Nanobody variants against a colicin E3-like ribonuclease domain

The target was a colicin E3-like ribonuclease domain-containing protein from Hyphomicrobiales.

Target sequence, possibly one domain of the protein: MRDGDHGHFPPPPTLKGFPDAVRSRAKTPRDGGGLRTRWVNRGDRTIYEWDYRHGTVEVYDKRGDHKGEADANTGKMIKGRDPTRRIEP

Starting nanobody, numbered sequentially along the chain: QWQLVESGGGLVQAGGSLRLSCTASGFTFSNYNMGWYRQTAGNEREWVAFIRTSGTTYYADSVKGRFTISRDNAKNTVYLQMNSLKPEDTAVYYCAARHASSYTADSLKGFYWGQGTPVTVSS

Folding the sequences together gives this model.
Amino acid sequence: MRDGDHGHFPPPPTLKGFPDAVRSRAKTPRDGGGLRTRWVNRGDRTIYEWDYRHGTVEVYDKRGDHKGEADANTGKMIKGRDPTRRIEP
Amino acid sequence: QWQLVESGGGLVQAGGSLRLSCTASGFTFSNYNMGWYRQTAGNEREWVAFIRTSGTTYYADSVKGRFTISRDNAKNTVYLQMNSLKPEDTAVYYCAARHASSYTADSLKGFYWGQGTPVTVSS
């Protein structure tokens, strides 16, 4: 017994690695329902969306095109661009 | 009815070349981003090459410098030129189409898929 809640990382209240990013209205559906928690950098409009499976953020440019995946606490990019991913900005 | 039909797969020796073709019908081809994915048994399909309506191309690191994606809007066809083939390129190759204005955060969702064309690279 003990299958219940693993594979899910709750979003933090802020992204320590991206201090200029602020919570914004969520738009992207999650697998299993609901919308992904979103932050937006107010300066350059970079979009960060929570990856519940890995406890990281997916990074998108202002057009919604995927740029990579980053560690939320350090701000370091840990995976590169996937051009097949595009979100509603 | 939408249709994507791949051709050009087959058996080839390592170091050889193949050219895959995918002909589309039933939608305005020039409005769709096109891609090639591949899949081995027991694994998820993986993105290989992608070309936007603008003509901008992208490649997975494992194929950069060896594979070239191109499109011919007059023929409703996307191509994958595969050079310097390796045994690890052995897979079923799938053509994929997605409207350029569509959104998805998942690399596998929102595409129309072809039937797949098998490629075997022998050593």

All structures and effects on binding described here were computed predictions, and none was measured.

1. Tyr58→Met, in the nanobody's CDR2, was predicted to impair binding severely. The tyrosine had rested against target Arg81 and Pro83, whereas the methionine variant could not be placed reliably on the target. A flat ring probably suited the proline and the arginine's long side chain better than a flexible thioether did. The starting sequence remained the working design.

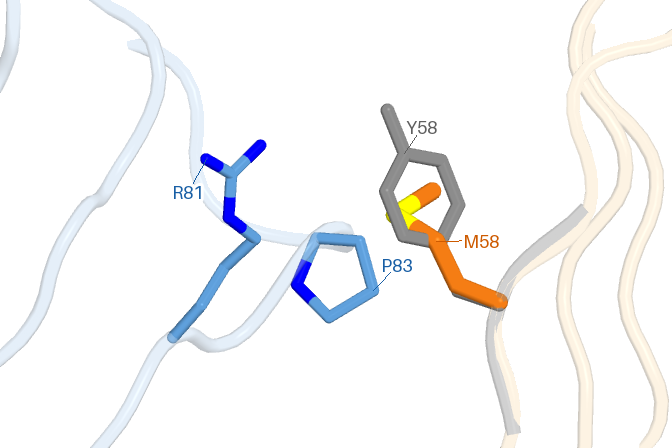
Tyr58→Met laid onto the earlier design's pose, with the old side chain in gray, the new one in orange and target Arg81 and Pro83 in blue. Each close-up shows one of several predicted models, with close polar atoms joined by dashes; the text goes by what most predictions agree on, which may be fewer bonds.

2. Arg52→Met, also in CDR2, was expected to hurt and was dropped. Although close to the positive charge of target Arg86, the arginine had made a salt bridge to target Asp65 and a hydrogen bond to the backbone of Pro83. Methionine could supply neither, and its binding mode was uncertain. The polar contacts apparently outweighed any repulsion.

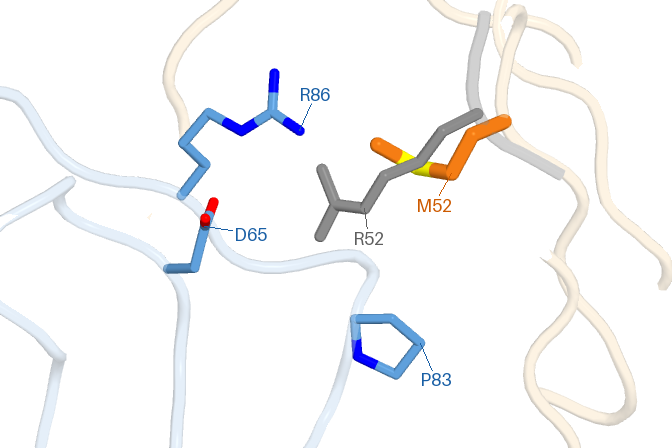
Arg52→Met beside target Asp65, Pro83 and Arg86.

3. With Ala105→Trp in CDR3, the modelled interaction got weaker. Alanine had only grazed target Thr28, Tyr60, Arg85, Arg86 and Ile87. Tryptophan gave no dependable complex, suggesting that those light contacts did not mean there was room for an indole. Alanine stayed.

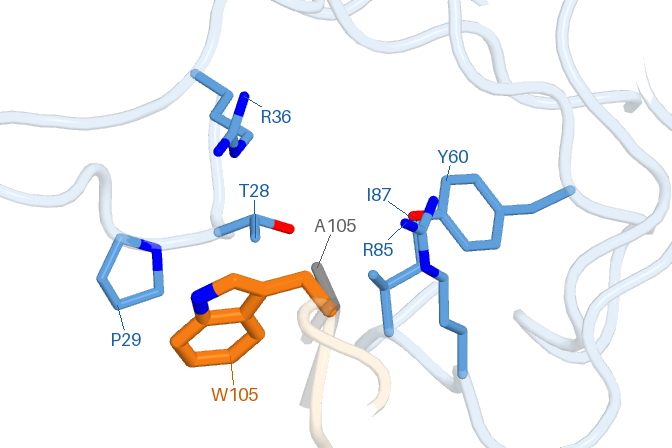
Ala105→Trp among target Thr28, Tyr60, Arg85 and Ile87.

4. Tyr103→Trp, in CDR3, was predicted to impair binding and was not kept. Tyrosine had lain along target Arg86, Ile87, Glu88 and Pro89, but tryptophan retained only the contact with Arg86. Binder Ala105 gained a backbone hydrogen bond to target Arg85, and binder Ser107 settled against the same residue. These gains seemingly did not repay the lost coverage of the target's C-terminal end.

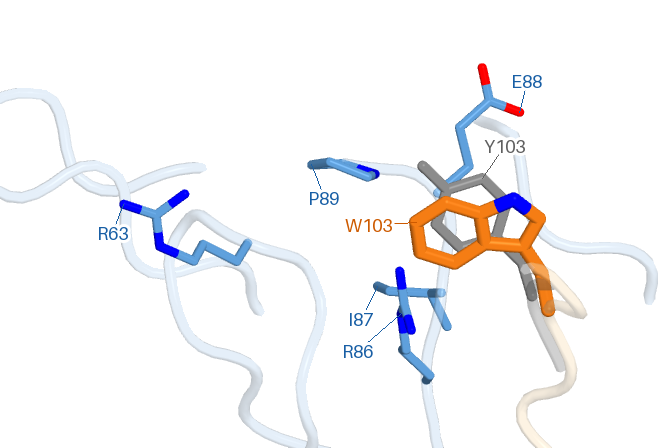
Tyr103→Trp with target Arg63 and Arg86 through Pro89.

5. Phe111→His, in CDR3, was predicted to improve binding and entered the working design. Phenylalanine had leaned on target Thr84. Histidine made no persistent target contact, but binder Ser107 now formed a hydrogen bond to Thr84. The benefit may therefore have been indirect, with the smaller, more polar ring letting the loop offer the threonine a polar partner.

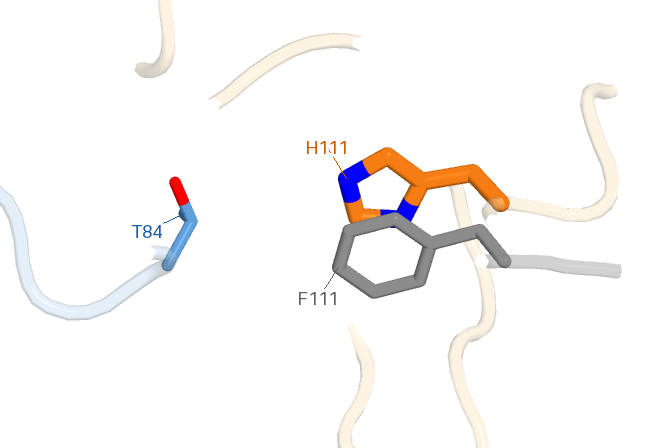
Phe111→His near target Thr84.

6. Ala105→Ser left predicted binding essentially unchanged, so alanine was retained. In place of alanine's glancing contacts, serine made a backbone hydrogen bond to target Arg85. Alanine had made such a bond in variant 4, so the added hydroxyl appeared to be tolerated without contributing much.

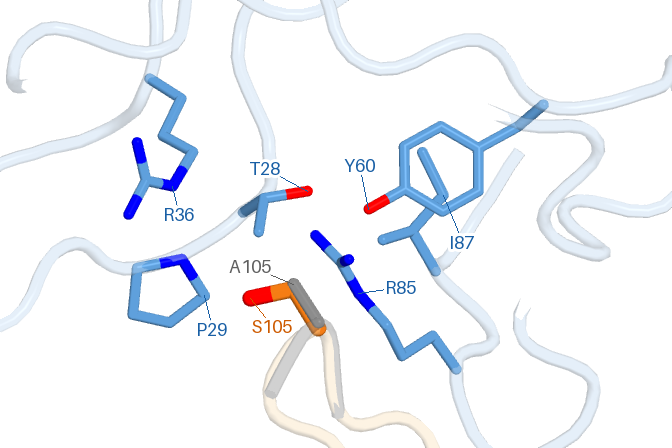
Ala105→Ser among target Thr28, Tyr60, Arg85 and Ile87.

7. The modelled interaction got stronger with Tyr103→Arg, which was carried forward alongside His111. Tyrosine had been lying against target Arg86, Ile87 and Glu88. Arginine stayed against Arg86 and Glu88, formed a salt bridge with Glu88, and donated hydrogen bonds to the backbones of target Arg63 and Ile87. Its guanidinium group seemed to match this cluster of acceptors well enough to offset the nearby charge of Arg86. Meanwhile, binder Arg52 lost its salt bridge to target Asp65 and regained a hydrogen bond to the Pro83 backbone.

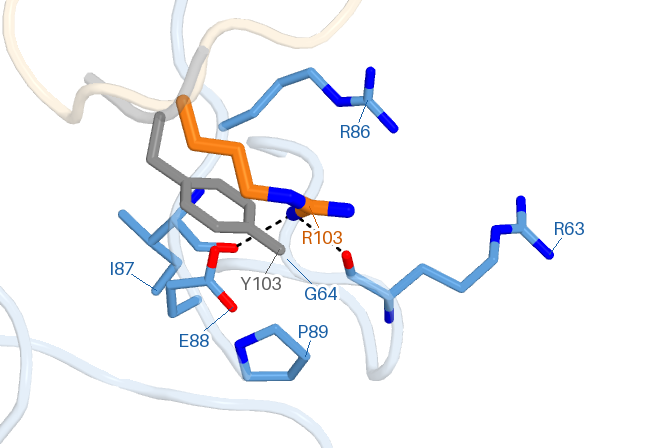
Tyr103→Arg with target Arg63, Arg86, Ile87 and Glu88.

8. Arg98→His, at the base of CDR3, was expected to hurt badly and was discarded. Arginine had both touched target Thr84 and hydrogen-bonded to its backbone, while histidine kept the contact without the bond. Binder Ser107 also lost its bond to Thr84, and framework Trp47 lost contact with target Asp82, although binder Ala105 gained its backbone bond to target Arg85. Histidine was probably too short to reach the backbone and hold this part of the target loop in place.

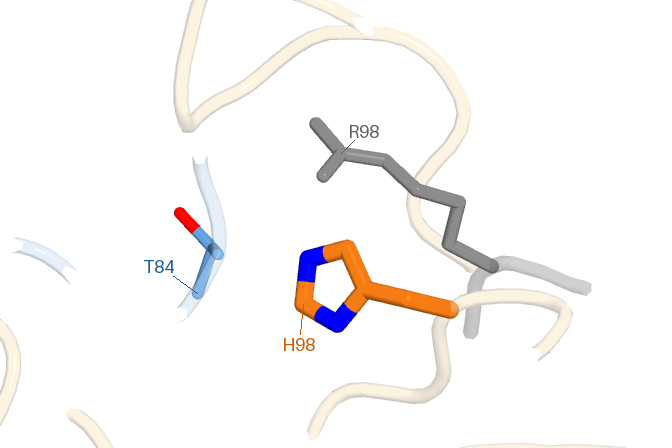
Arg98→His beside target Thr84.

9. Ser107→Asn, in CDR3, made the modelled interaction much weaker, and serine stayed. Its hydroxyl had been hydrogen-bonded to target Thr84. Asparagine can also form hydrogen bonds, yet the variant had no well-defined placement on the target. The position likely depended on serine's small size and geometry as well as its polarity.

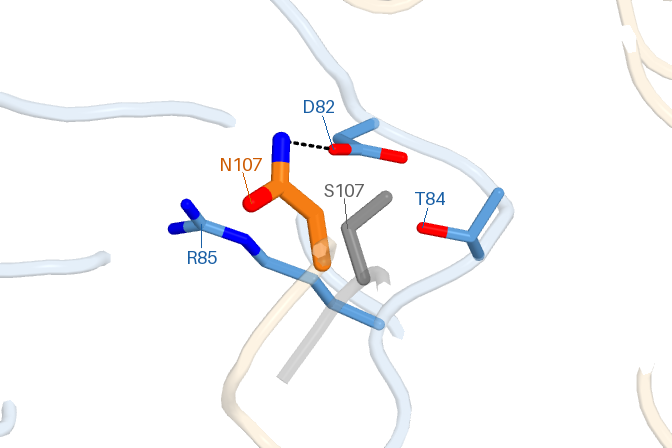
Ser107→Asn with target Asp82, Thr84 and Arg85.

10. Arg103→Val was predicted to impair binding greatly and was set aside. Valine touched target Arg86 and Ile87 but could not reproduce the salt bridge to Glu88 or the bonds to the Arg63 and Ile87 backbones. Binder Ala105 again picked up its backbone bond to target Arg85. Nonpolar contact was apparently a poor substitute for arginine's reach and polar network.

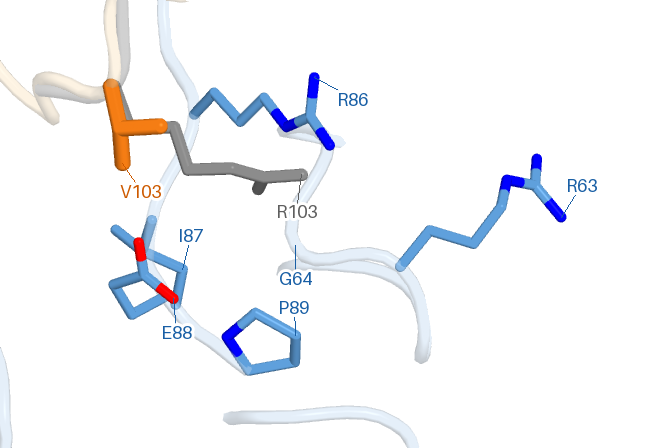
Arg103→Val with target Arg63, Arg86, Ile87 and Glu88.

11. Ala105→Tyr was expected to hurt substantially and was not adopted. Where the methyl group had brushed target Thr28, Tyr60 and Arg85 through Ile87, the phenol left the arrangement of the complex unresolved. As with tryptophan, crowding was the likely cause.

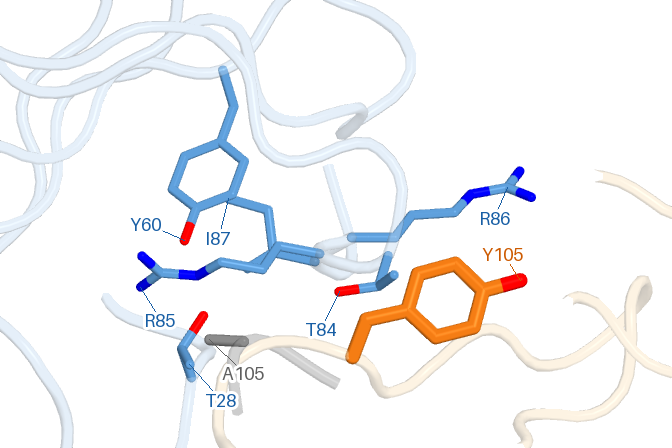
Ala105→Tyr among target Thr28, Tyr60 and Thr84 through Ile87.

12. Ser102→Ile, in CDR3, was expected to help and joined His111 and Arg103 in the working design. Serine had made only marginal contact with target Arg86, and isoleucine had no lasting partner on the target. Binder Arg98 no longer rested against target Thr84, though it kept its hydrogen bond. These contacts did not explain the gain.

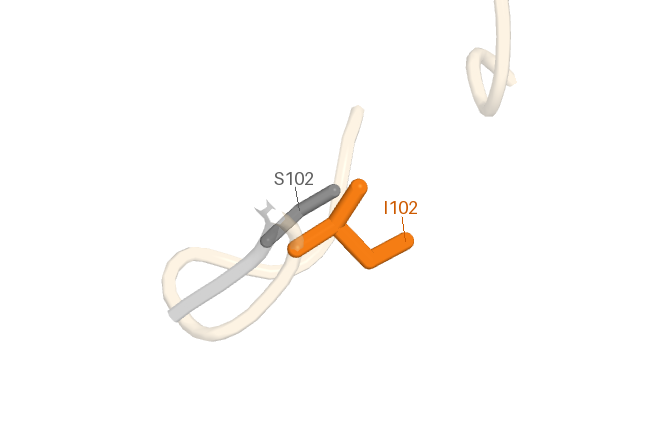
Ser102→Ile, with no target residue close enough to be drawn.

13. With Ala105→Val, the modelled interaction became far weaker, and the edit was dropped. In the working design, Ala105 now made the backbone hydrogen bond to target Arg85, but the valine variant could not be positioned with confidence. Even a modest branched side chain may have been too bulky, or may have disfavored the local backbone shape.

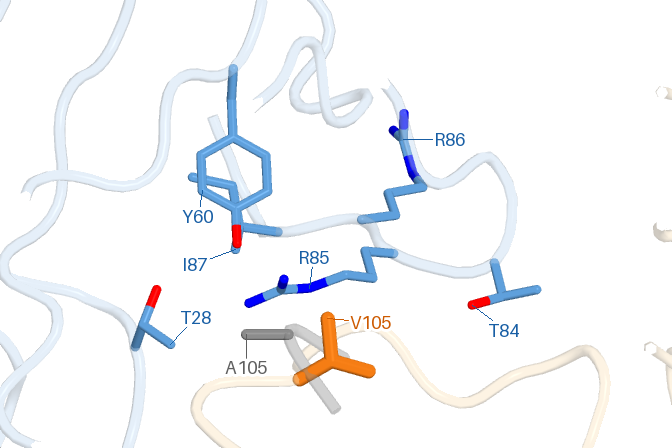
Ala105→Val among target Thr28, Tyr60 and Thr84 through Ile87.

14. Arg103→Tyr, a return to the starting residue, was predicted to impair binding. Tyrosine contacted only target Arg86, giving up the Glu88 salt bridge and the bonds to the Arg63 and Ile87 backbones. The preference for arginine thus held with binder Ile102 next door, and arginine was kept.

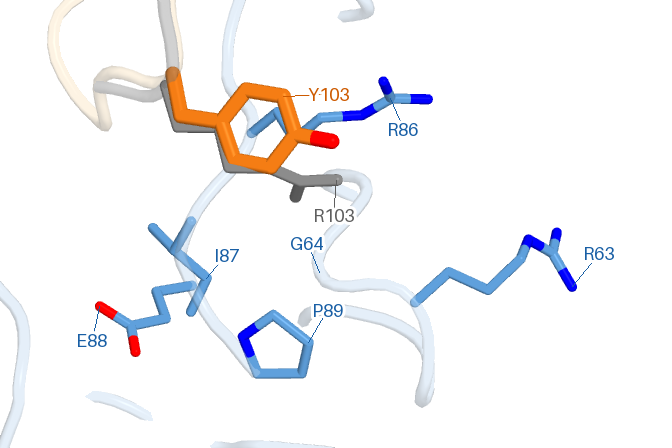
Arg103→Tyr with target Arg63, Arg86, Ile87 and Glu88.

15. Ala105→Trp, this time on the updated working design, was expected to hurt severely and was rejected. Alanine's backbone had bonded to target Arg85, whereas tryptophan again yielded no trustworthy binding mode. The intervening edits had apparently opened no space for a large ring.

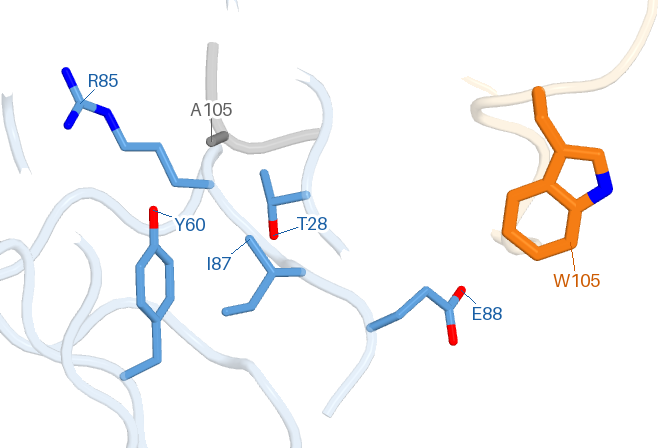
Ala105→Trp laid onto the earlier design's pose, with target Thr28, Tyr60, Arg85, Ile87 and Glu88.

16. Thr104→Trp, in CDR3, weakened the modelled interaction sharply, so threonine remained. It had paired with target Arg86 through a hydrogen bond between the two backbones, and the variant's orientation on the target was uncertain. Such a bond does not involve the side chain directly, but a bulky indole could have kept the backbones apart.

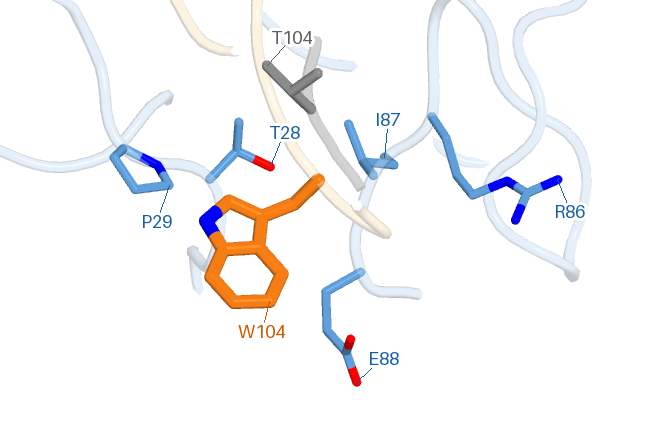
Thr104→Trp with target Thr28, Pro29 and Arg86 through Glu88.

17. Ser107→Tyr was predicted to impair binding heavily and was not retained. Serine had bonded to target Thr84, while tyrosine produced no reliable complex. Its hydroxyl sits much farther from the backbone, and together with the asparagine result this suggested a site suited to a short side chain.

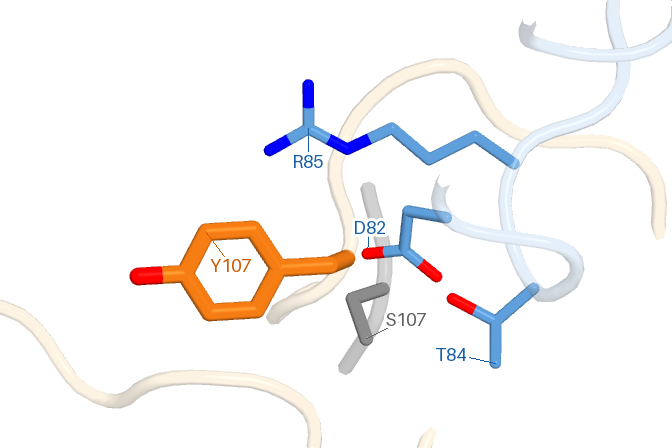
Ser107→Tyr with target Asp82, Thr84 and Arg85.

The best design overall was variant 12, carrying Ser102→Ile + Tyr103→Arg + Phe111→His. It was predicted to bind far better than the starting nanobody, and its interface was modelled with confidence.

Final sequence: QWQLVESGGGLVQAGGSLRLSCTASGFTFSNYNMGWYRQTAGNEREWVAFIRTSGTTYYADSVKGRFTISRDNAKNTVYLQMNSLKPEDTAVYYCAARHASIRTADSLKGHYWGQGTPVTVSS

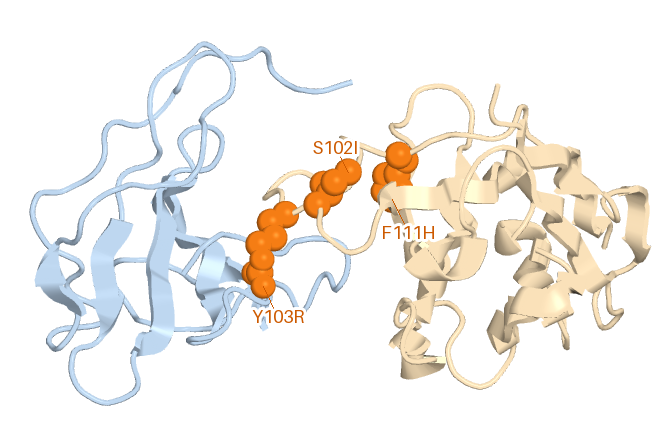
The whole final complex, with the target in pale blue, the binder in pale orange and the side chains that differ from the start as orange spheres.

The predictions favored a binder that followed the target's C-terminal loop from Arg81 to Glu88. Binder Trp47, Phe50 and Tyr58 provided an aromatic surface for target Arg81 through Thr84, though only Tyr58 was tested. Long hydrogen-bond donors were preferred at binder positions 52, 98 and 103, where arginines reached the target backbone and Arg103 also paired with target Glu88. Positive charge near target Arg86 was tolerated when it brought such bonds.

Where CDR3 ran close to the target, the predictions favored compact residues: threonine at 104 and alanine or serine at 105 for backbone bonds to target Arg86 and Arg85, and serine at 107 for target Thr84. Binder Ile102 and His111 were each expected to help despite lacking steady target contacts. The edits to avoid were those that added substantial bulk at 104, 105 or 107, including even valine at 105 and asparagine at 107, removed the ring at 58, or replaced the arginines that reached the target backbone.